Side-chain swaps in an antibody Fv modelled against a Hyphomicrobiales 8-oxo-dGTP diphosphatase

The surface covered by the binder consisted mostly of loops, bordered by strand residues and a short stretch of helix, and it mixed hydrophobic side chains with charged and polar ones. It belonged to an 8-oxo-dGTP diphosphatase from Hyphomicrobiales, and the binder was an antibody Fv. All structures, and the effect of every swap, were predicted by computation rather than measured.

Target sequence: MCIKSPLLLVVACALLDQNNRVLLTERPEGKSLAGLWEFPGGKVEQGETPEISLIRELEEELGVYVQVNNLHPLTFASHSYATFHLLMPLYLCDHYEGVAQGREGQNLEWVFINDLDKYSMPDADKPLVQVLKNHLL

Starting Fv: VH: QVQLVQSGAEVKKPGASVKVSCKGSGYTSTNYSIHWVRQAPGQRLEWIGEIKTGNRKTKYNQKFKGRVTLTVDISASTAYMELSSLRSEDTAVYYCARGELYVDVAIWGQGTLVTVSS VL: DVVMTQSPLSLPVTPGEPASISCRSSQSLDDSEDKNSLNWYLQKPGQSPQLLIYGVSNRASGVPDRFSGSGSGTDFTLKISRVEAEDVGVYYCMQSLKGLVTFGQGTKVEIK

Predicted starting complex, target first:
Amino acid sequence: MCIKSPLLLVVACALLDQNNRVLLTERPEGKSLAGLWEFPGGKVEQGETPEISLIRELEEELGVYVQVNNLHPLTFASHSYATFHLLMPLYLCDHYEGVAQGREGQNLEWVFINDLDKYSMPDADKPLVQVLKNHLL
Amino acid sequence: QVQLVQSGAEVKKPGASVKVSCKGSGYTSTNYSIHWVRQAPGQRLEWIGEIKTGNRKTKYNQKFKGRVTLTVDISASTAYMELSSLRSEDTAVYYCARGELYVDVAIWGQGTLVTVSS
Amino acid sequence: DVVMTQSPLSLPVTPGEPASISCRSSQSLDDSEDKNSLNWYLQKPGQSPQLLIYGVSNRASGVPDRFSGSGSGTDFTLKISRVEAEDVGVYYCMQSLKGLVTFGQGTKVEIK
């Protein structure tokens, strides 16, 4: 039997600071799996490209302003949850304006790449950590 | 694929406690949540609470405050719900259900009938 | 507590006909990050509930496309475009705003 698993497209960003730390955000209370740490991003809305969606999400969630040419595709997560399949491109970005703030009540942490393994993350985000470590270390 | 298998039916007297287990299989995930929901005969579904496996943080329906304890054994992939000071009104089928990213209550166990009678 | 009210509570249907179930919440569920806060479940006779729709309108894996969800604010609808015999059972809406979960009363769908 072939079970149809609907595809959900979510974009994410590894924001890098001047000290080679990447920004993680903690899912706030009231959301599914609150307390897990993830790369900032969000669902791609109808009519948006992945890059435009990510730029919108970074502004909304963090107050960070990014241009398309500063988003560099790195990898993607392809992960089956019980009720849907997640496809999540991860972009690198080290050029942006503004100072990241948790505009939606989320906690923020700038994390050295070697310390990423210390954070509890959603299943889909975990493989991205290894790709980041391999790429940036 | 992902399955939740609950412990068998229980018959209890008023004032006793019951502990229902919920064993997960078909995955290697370590960060999810388990919700507990009950359904008394002919009644709607009633949420009891949630435990998150990543930090063992719990949230309870206030109706059950002080009588319910949710726990998890991550190495055994098993969640537990213990309900104390049982009354006949607690007679119900008790379900566990797995929550995942974006879907709070996704996969349900088969249910455990708990009967409380004199 | 957010109260979820379904209508109708009983829905006899003829196979092949459409069906529609309404769910109303006592508070708005329109939070940009909580659009996954309204789900629909089917409990077939003798079975545990199963997820049909999550986040208002997203069909879960294995759910036929004759099921669709819609709505916003306080008013939500589940539609079955052509009811089949296997669709009988009790349908529940559920909200999870701020991590607190409540269910509607249920709508019993049965073949007349």
């Amino acid at each position: 039997m072939c079970i149809k698993s609907p595809l959900l497209l979510v974009v994410a960003c590894a924001l890098l600071d001047q000290n080679n730390r990447v920004l993680l955000t903690e899912r706030p209370e009231g959301k599914s799996l609150a307390g897990l740490w993830e790369f900032p991003g969000g669902k791609v809305e109808q009519g948006e490209t992945p890059e435009i969606s990510l730029i919108r999400e970074l502004e909304e969630e963090l107050g960070v302003y990014v241009q398309v040419n500063n988003l560099h595709p790195l990898t993607f997560a392809s992960h089956s949850y019980a009720t849907f399949h997640l496809l999540m491109p991860l972009y690198l970005c080290d050029h942006y304006e503004g100072v990241a703030q948790g505009r939606e009540g989320q906690n923020l942490e700038w994390v050295f790449i070697n310390d990423l393994d210390k954070y509890s993350m959603p299943d889909a985000d975990k493989p991205l950590v290894q790709v980041l470590k391999n790429h940036l270390l | 694929q992902v399955q939740l298998v609950q412990s068998g039916a229980e018959v209890k007297k008023p004032g006793a406690s019951v502990k229902v287990s919920c064993k997960g299989s078909g995955y290697t995930s370590t960060n999810y949540s388990i919700h507990w929901v009950r359904q008394a005969p002919g009644q709607r579904l009633e949420w009891i609470g949630e435990i998150k496996t990543g930090n063992r943080k719990t949230k309870y329906n206030q109706k059950f405050k002080g009588r319910v304890t949710l726990t998890v054994d991550i190495s055994a992939s098993t969640a537990y719900m213990e309900l104390s000071s049982l009354r006949s009104e607690d007679t119900a089928v008790y379900y566990c259900a797995r929550g995942e990213l974006y879907v709070d209550v996704a996969i349900w166990g088969q249910g455990t009938l708990v009967t409380v009678s004199s | 507590d957010v109260v979820m009210t379904q209508s109708p509570l009983s829905l006899p249907v003829t196979p092949g006909e459409p069906a529609s179930i309404s769910c109303r919440s006592s508070q708005s569920l329109d939070d940009s990050e909580d659009k996954n806060s309204l789900n629909w479940y089917l409990q077939k006779p003798g079975q545990s509930p199963q997820l049909l729709i999550y986040g208002v309108s997203n069909r879960a894996s294995g759910v036929p496309d004759r099921f669709s969800g819609s709505g916003s604010g306080t008013d939500f609808t589940l539609k079955i475009s052509r009811v089949e015999a296997e669709d009988v059972g009790v349908y529940y809406c559920m909200q999870s705003l701020k991590g607190l979960v409540t269910f509607g009363q249920g709508t019993k769908v049965e073949i007349k």

Binder residues carry the prefix H: for the heavy chain or L: for the light chain, and residues without a prefix belong to the target. Numbering is sequential along each chain and follows no antibody scheme. Each candidate was made from the best design so far, initially the starting Fv.

(1) The swap H:Tyr102→Trp, in CDR-H3, made predicted binding much weaker. The tyrosine had rested against Leu8, Val10, Lys43 and Phe84, while its backbone formed a hydrogen bond to Ser32. With tryptophan, the Fv could not be placed reliably on the target. The larger double ring may have been too bulky for a site that accommodated a single ring, and tyrosine was kept.

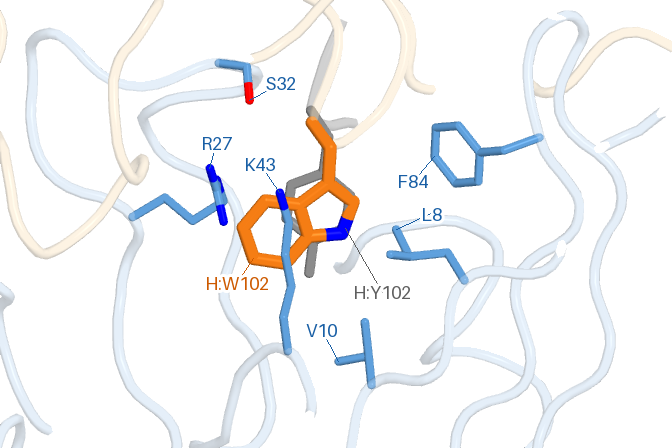
H:Tyr102→Trp, with the old side chain in gray, the new one in orange, and target residues including Leu8, Val10, Lys43 and Phe84 in blue. In every panel, a dashed line is a polar contact in that particular model; the text counts only contacts that most of the models share.

(2) At the next CDR-H3 position, H:Val103→Asn brought a large predicted loss. Valine had made a nonpolar contact with the ring of Phe84, and the asparagine candidate had no dependable binding geometry. An amide gives up favorable contacts with water when buried, which probably made it a poor partner for that ring.

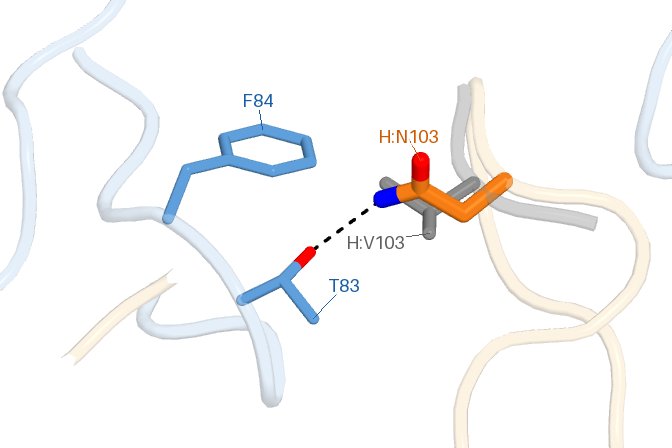
H:Val103→Asn beside target Thr83 and Phe84.

(3) With H:Glu100→Tyr, also in CDR-H3, predicted affinity fell sharply. Glutamate had lain along Tyr81 and Ala82 and accepted a hydrogen bond from the Ala82 backbone. No trustworthy complex emerged for tyrosine, whose rigid ring was unlikely to reproduce the geometry of that bond.

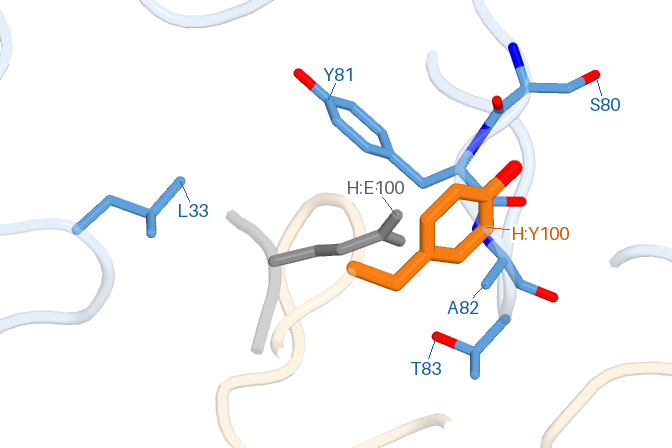
H:Glu100→Tyr, laid onto the earlier design's pose, with target Leu33 and Ser80 through Thr83.

(4) Shortening the same residue, H:Glu100→Ala, gave much weaker predicted binding and left the position of the Fv uncertain. A methyl group could neither accept the hydrogen bond from Ala82 nor cover as much of Tyr81. Because a small and a large replacement both fared badly, loss of the glutamate's own interactions was a likelier cause than crowding alone.

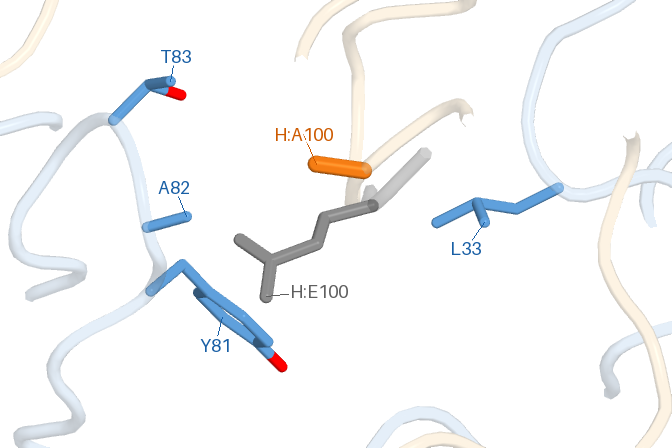
H:Glu100→Ala with target Leu33, Tyr81, Ala82 and Thr83.

(5) In CDR-L2, L:Arg59→Leu left predicted affinity essentially unchanged. Both side chains only grazed Pro6 and Thr83, although nearby L:Ser61 lost a hydrogen bond to the Thr83 backbone. This peripheral position seemed indifferent to the choice between a charged and a nonpolar residue. The swap was not carried forward.

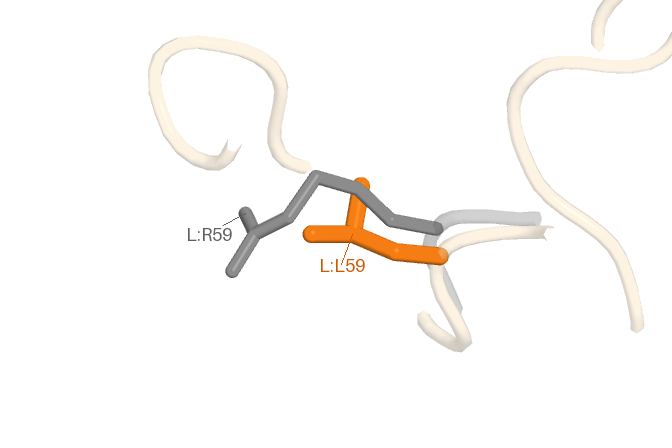
L:Arg59→Leu, with no target residue close enough to be drawn.

(6) A candidate combining H:Leu101→Glu and H:Ala106→Leu in CDR-H3 with L:Arg59→Gln in CDR-L2 showed a large predicted loss. H:Leu101 had nestled among Arg27, Tyr81 and Pro122, whereas the other two residues had made only marginal contact. The new complex was too uncertain to interpret. Burying a carboxylate beside a tyrosine and a proline could have been costly even with Arg27 nearby, but this candidate did not separate the three swaps. The starting Fv remained the best design so far.

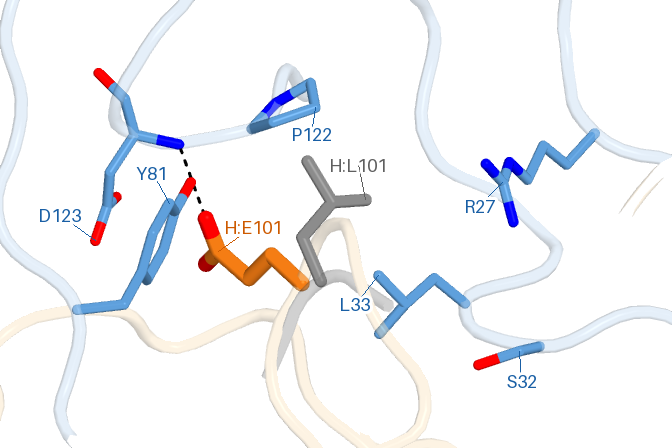
H:Leu101→Glu among target residues including Arg27, Tyr81, Pro122 and Asp123.

(7) With H:Ser29→Asp, in CDR-H1, predicted affinity rose sharply. Serine had formed a hydrogen bond to Asp123, whereas aspartate bonded to His79 and lay against Asp123. The backbones of H:Thr30 and H:Asn31 also gained hydrogen bonds to Asp123, and H:Leu101 came into contact with Leu33. Two carboxylates so close together would normally repel, but the added interactions apparently outweighed that cost. This candidate became the best design so far.

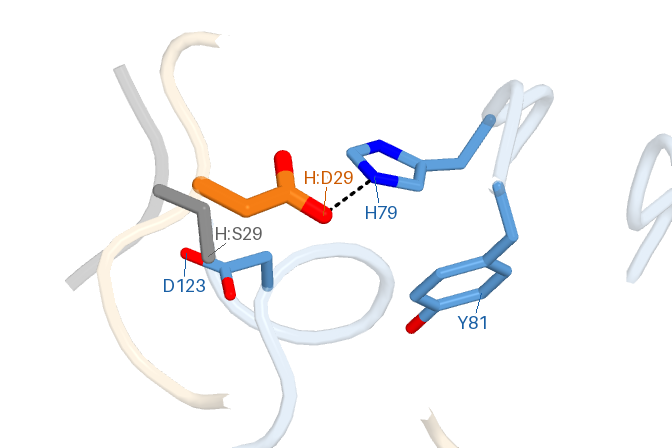
H:Ser29→Asp with target His79, Tyr81 and Asp123.

(8) Further along CDR-H1, H:Tyr32→Asn weakened predicted binding. Either residue merely brushed Leu33, and the differences lay elsewhere. The hydrogen bonds from H:Asp29 to His79 and from H:Thr30 to Asp123 disappeared, as did the contact of H:Val2 with Ala82. New interactions of H:Glu100 and H:Val103 with Thr83 did not make up the difference. The tyrosine, which was retained, may have helped by holding its neighbors in position.

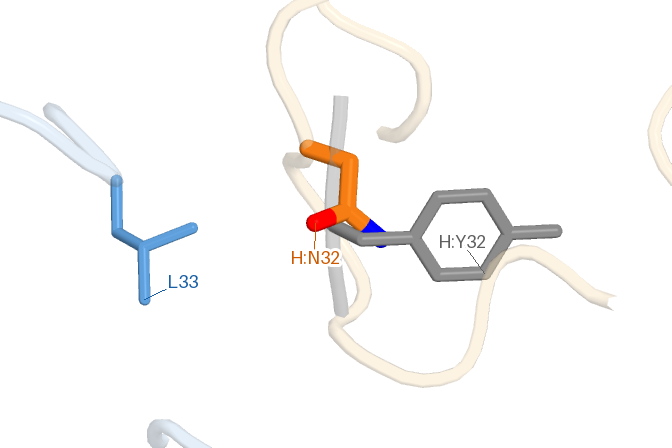
H:Tyr32→Asn near target Leu33.

(9) Tested alone, the CDR-H3 swap H:Ala106→Leu produced a large predicted loss. Alanine had scarcely reached Thr83, and the leucine candidate yielded no reliable arrangement, so direct contacts did not explain the result. The extra bulk may have distorted the loop. This swap could also have contributed to the loss in candidate 6, which therefore could not be assigned to H:Leu101→Glu.

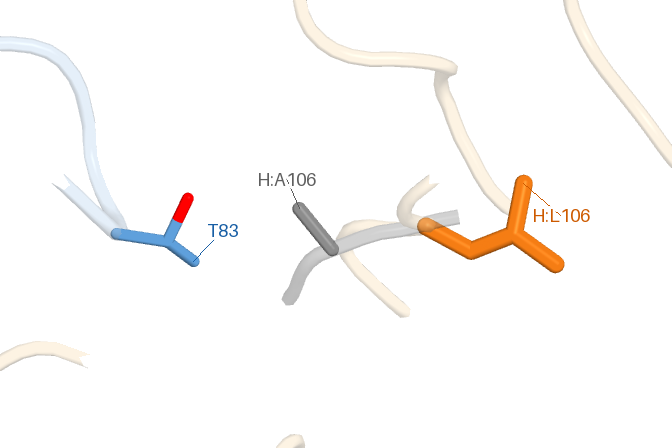
H:Ala106→Leu near target Thr83.

(10) After L:Ser61→Phe, in CDR-L2, predicted binding was about the same. Serine had touched Ser5 and Thr83 and formed a hydrogen bond to the Lys4 backbone. Phenylalanine gave up that bond but spread across Lys4, Ser5, Pro6 and Thr83, and the main-chain hydrogen bond with Thr83 persisted. Elsewhere, L:Glu33 gained contact with Glu104 and H:Leu101 lost contact with Leu33. The gains and losses appeared to cancel, and serine stayed.

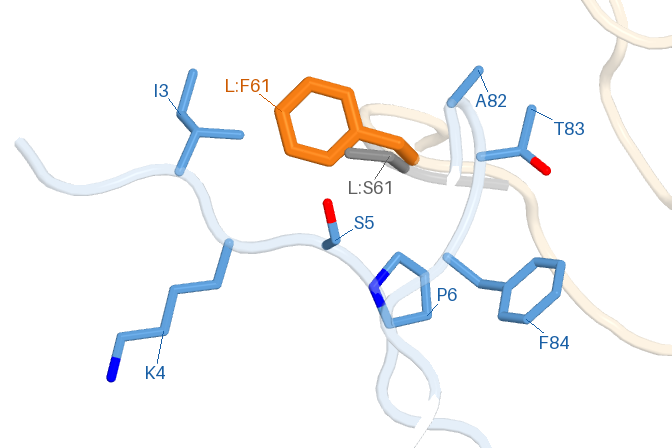
L:Ser61→Phe with target Ile3 through Pro6 and Ala82 through Phe84.

(11) The CDR-H1 swap H:Ser33→Ile lowered predicted affinity. Isoleucine settled against Leu33, which serine had hardly reached, and hydrogen bonds appeared from H:Lys52 to the Ala34 backbone and from H:Glu100 to Thr83. However, H:Lys52 lost contact with Leu33, H:Leu101 with Pro122, and L:Ala60 with Thr83. The branched side chain seemed to gain its contact at the expense of the surrounding fit, and it was not kept.

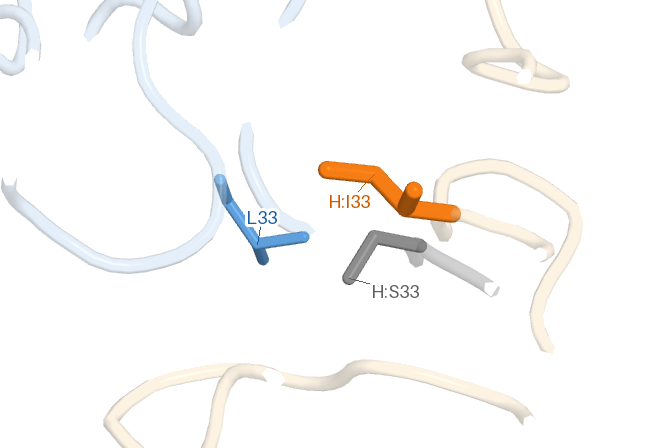
H:Ser33→Ile beside target Leu33.

(12) Together, H:Ser33→Leu in CDR-H1 and H:Glu100→Ser and H:Ile107→Val in CDR-H3 made predicted binding far weaker. H:Glu100 and H:Ile107 had both contacted Ala82, and both were shortened while bulk was added near Leu33. No convincing complex resulted. The outcome agreed with the earlier swaps of H:Glu100 and H:Ser33, although the share of each change was unknown.

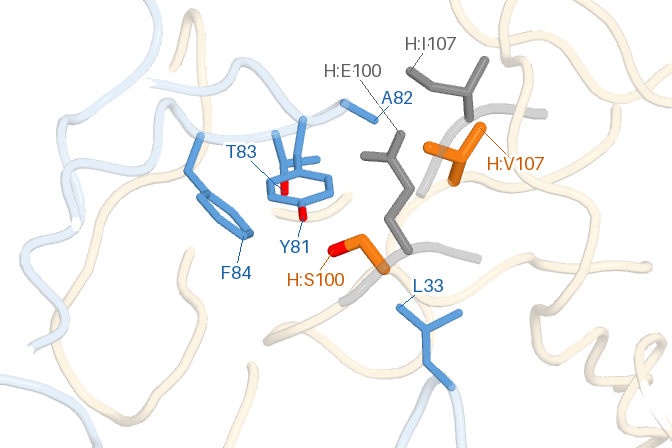
H:Glu100→Ser and H:Ile107→Val with target Leu33 and Tyr81 through Phe84.

(13) A candidate combining H:Lys52→Leu in CDR-H2 with L:Glu33→Lys and L:Lys35→Asp in CDR-L1 showed a predicted gain. L:Glu33 had sat near the like charges of Glu61 and Glu104. Lysine instead formed salt bridges with Glu57 and Glu104 and a hydrogen bond from its backbone to Lys31, although it approached the positive Arg56. H:Leu52 kept the contact with Leu33 but not that with Ala34, and L:Asp35 lightly touched Lys31 and Lys43 from a position that had lacked a steady partner. Better charge matching was a plausible explanation, but no swap was tested alone. All three were carried forward in the new best design so far.

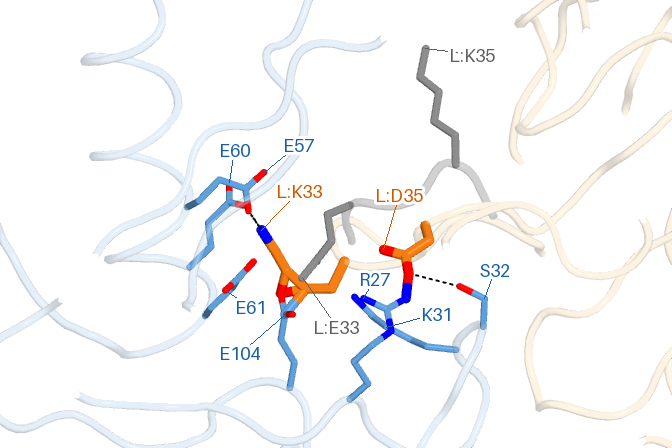
L:Glu33→Lys and L:Lys35→Asp with target residues including Lys31, Glu57, Glu61 and Glu104.

(14) In CDR-L1, L:Ser32→Asn made no appreciable difference to predicted affinity. Serine had no consistent target contact, and asparagine only skimmed Gly30 and Lys31. A main-chain hydrogen bond formed between L:Gly62 and Lys4, while L:Asp34 came near the like charge of Glu57. The longer side chain seemed to add little at this edge of the interface, and serine was retained.

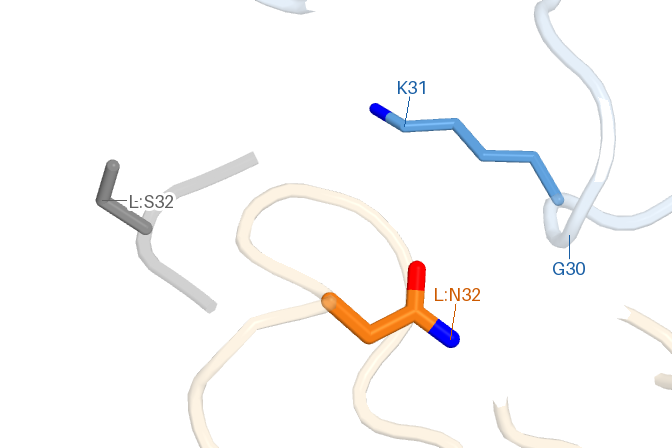
L:Ser32→Asn near target Gly30 and Lys31, with the old binder laid onto the new pose.

(15) The CDR-H1 reversion H:Asp29→Ser led to weaker predicted binding. Serine stayed against Asp123 and regained its hydrogen bond there, removing the pairing of like charges, but the bond to His79 was lost. Aspartate was thus favored in two sequence backgrounds, by different margins, which suggested that reaching His79 was worth the repulsion. H:Asp29 was kept.

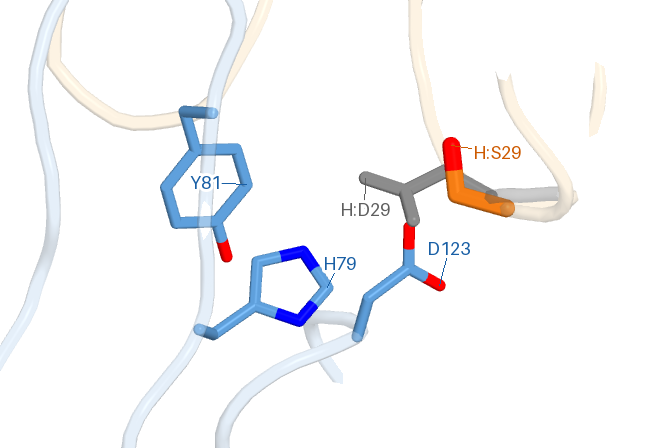
H:Asp29→Ser with target His79, Tyr81 and Asp123.

(16) The swap H:Gly54→Phe, in CDR-H2, made predicted binding stronger. Glycine had made no lasting contact, whereas the phenyl ring lay across Leu33, Gly35 and Leu36. The main-chain hydrogen bond between L:Gly62 and Lys4 also appeared. Because that bond had accompanied no predicted gain in candidate 14, burial of the hydrophobic patch was the likelier cause. The swap was carried forward.

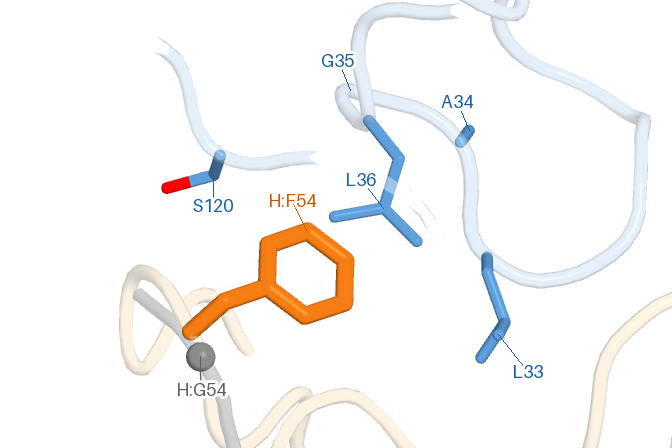
H:Gly54→Phe with target Leu33 through Leu36 and Ser120.

Candidate 16 was the best design overall, with a confidently modelled interface and much stronger predicted binding than the starting Fv. It carried H:Ser29→Asp, H:Lys52→Leu, H:Gly54→Phe, L:Glu33→Lys and L:Lys35→Asp.

Final Fv: VH: QVQLVQSGAEVKKPGASVKVSCKGSGYTDTNYSIHWVRQAPGQRLEWIGEILTFNRKTKYNQKFKGRVTLTVDISASTAYMELSSLRSEDTAVYYCARGELYVDVAIWGQGTLVTVSS VL: DVVMTQSPLSLPVTPGEPASISCRSSQSLDDSKDDNSLNWYLQKPGQSPQLLIYGVSNRASGVPDRFSGSGSGTDFTLKISRVEAEDVGVYYCMQSLKGLVTFGQGTKVEIK

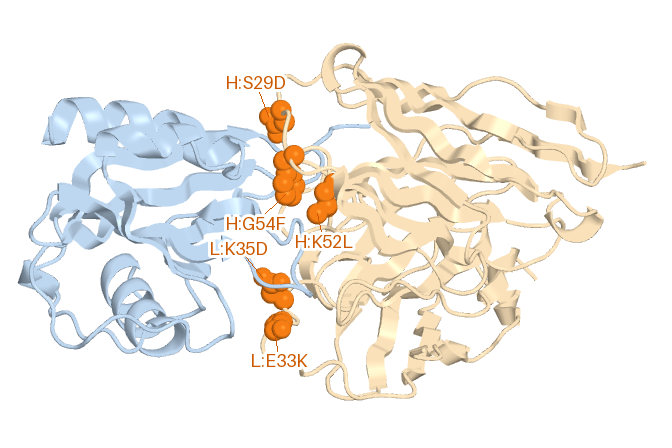
The whole final complex, with the target in pale blue, the binder in pale orange and the side chains that differ from the start as orange spheres.

Against this target, the predictions favored a closely fitted CDR-H3 along the loop from Tyr81 to Phe84. That meant a carboxylate at H:100 to bond with the Ala82 backbone, tyrosine at H:102 against Leu8 and Phe84, and a compact nonpolar residue at H:103. H:Leu101 and H:Ile107 added hydrophobic contacts, although neither was varied alone. Around this core, the preferred residues were aspartate at H:29, within reach of His79, and phenylalanine at H:54, over Leu33 and Leu36. Leucine at H:52, lysine at L:33 and aspartate at L:35 were supported only as a set, and the L:Lys33 salt bridges were not among the main contacts of the final complex. The light chain also supplied main-chain hydrogen bonds to Lys4 and Thr83, and it tolerated the single swaps tried at L:32, L:59 and L:61.

The predictions disfavored replacing H:Glu100, enlarging H:Tyr102 or H:Ala106, placing a polar amide at H:103, trading the ring of H:Tyr32 for asparagine, and adding bulk at H:33. Extra hydrophobic bulk brought a predicted gain where it reached an uncovered nonpolar patch, but a predicted loss at the positions tried in CDR-H3 and CDR-H1, even where the original residue had made little contact with the target.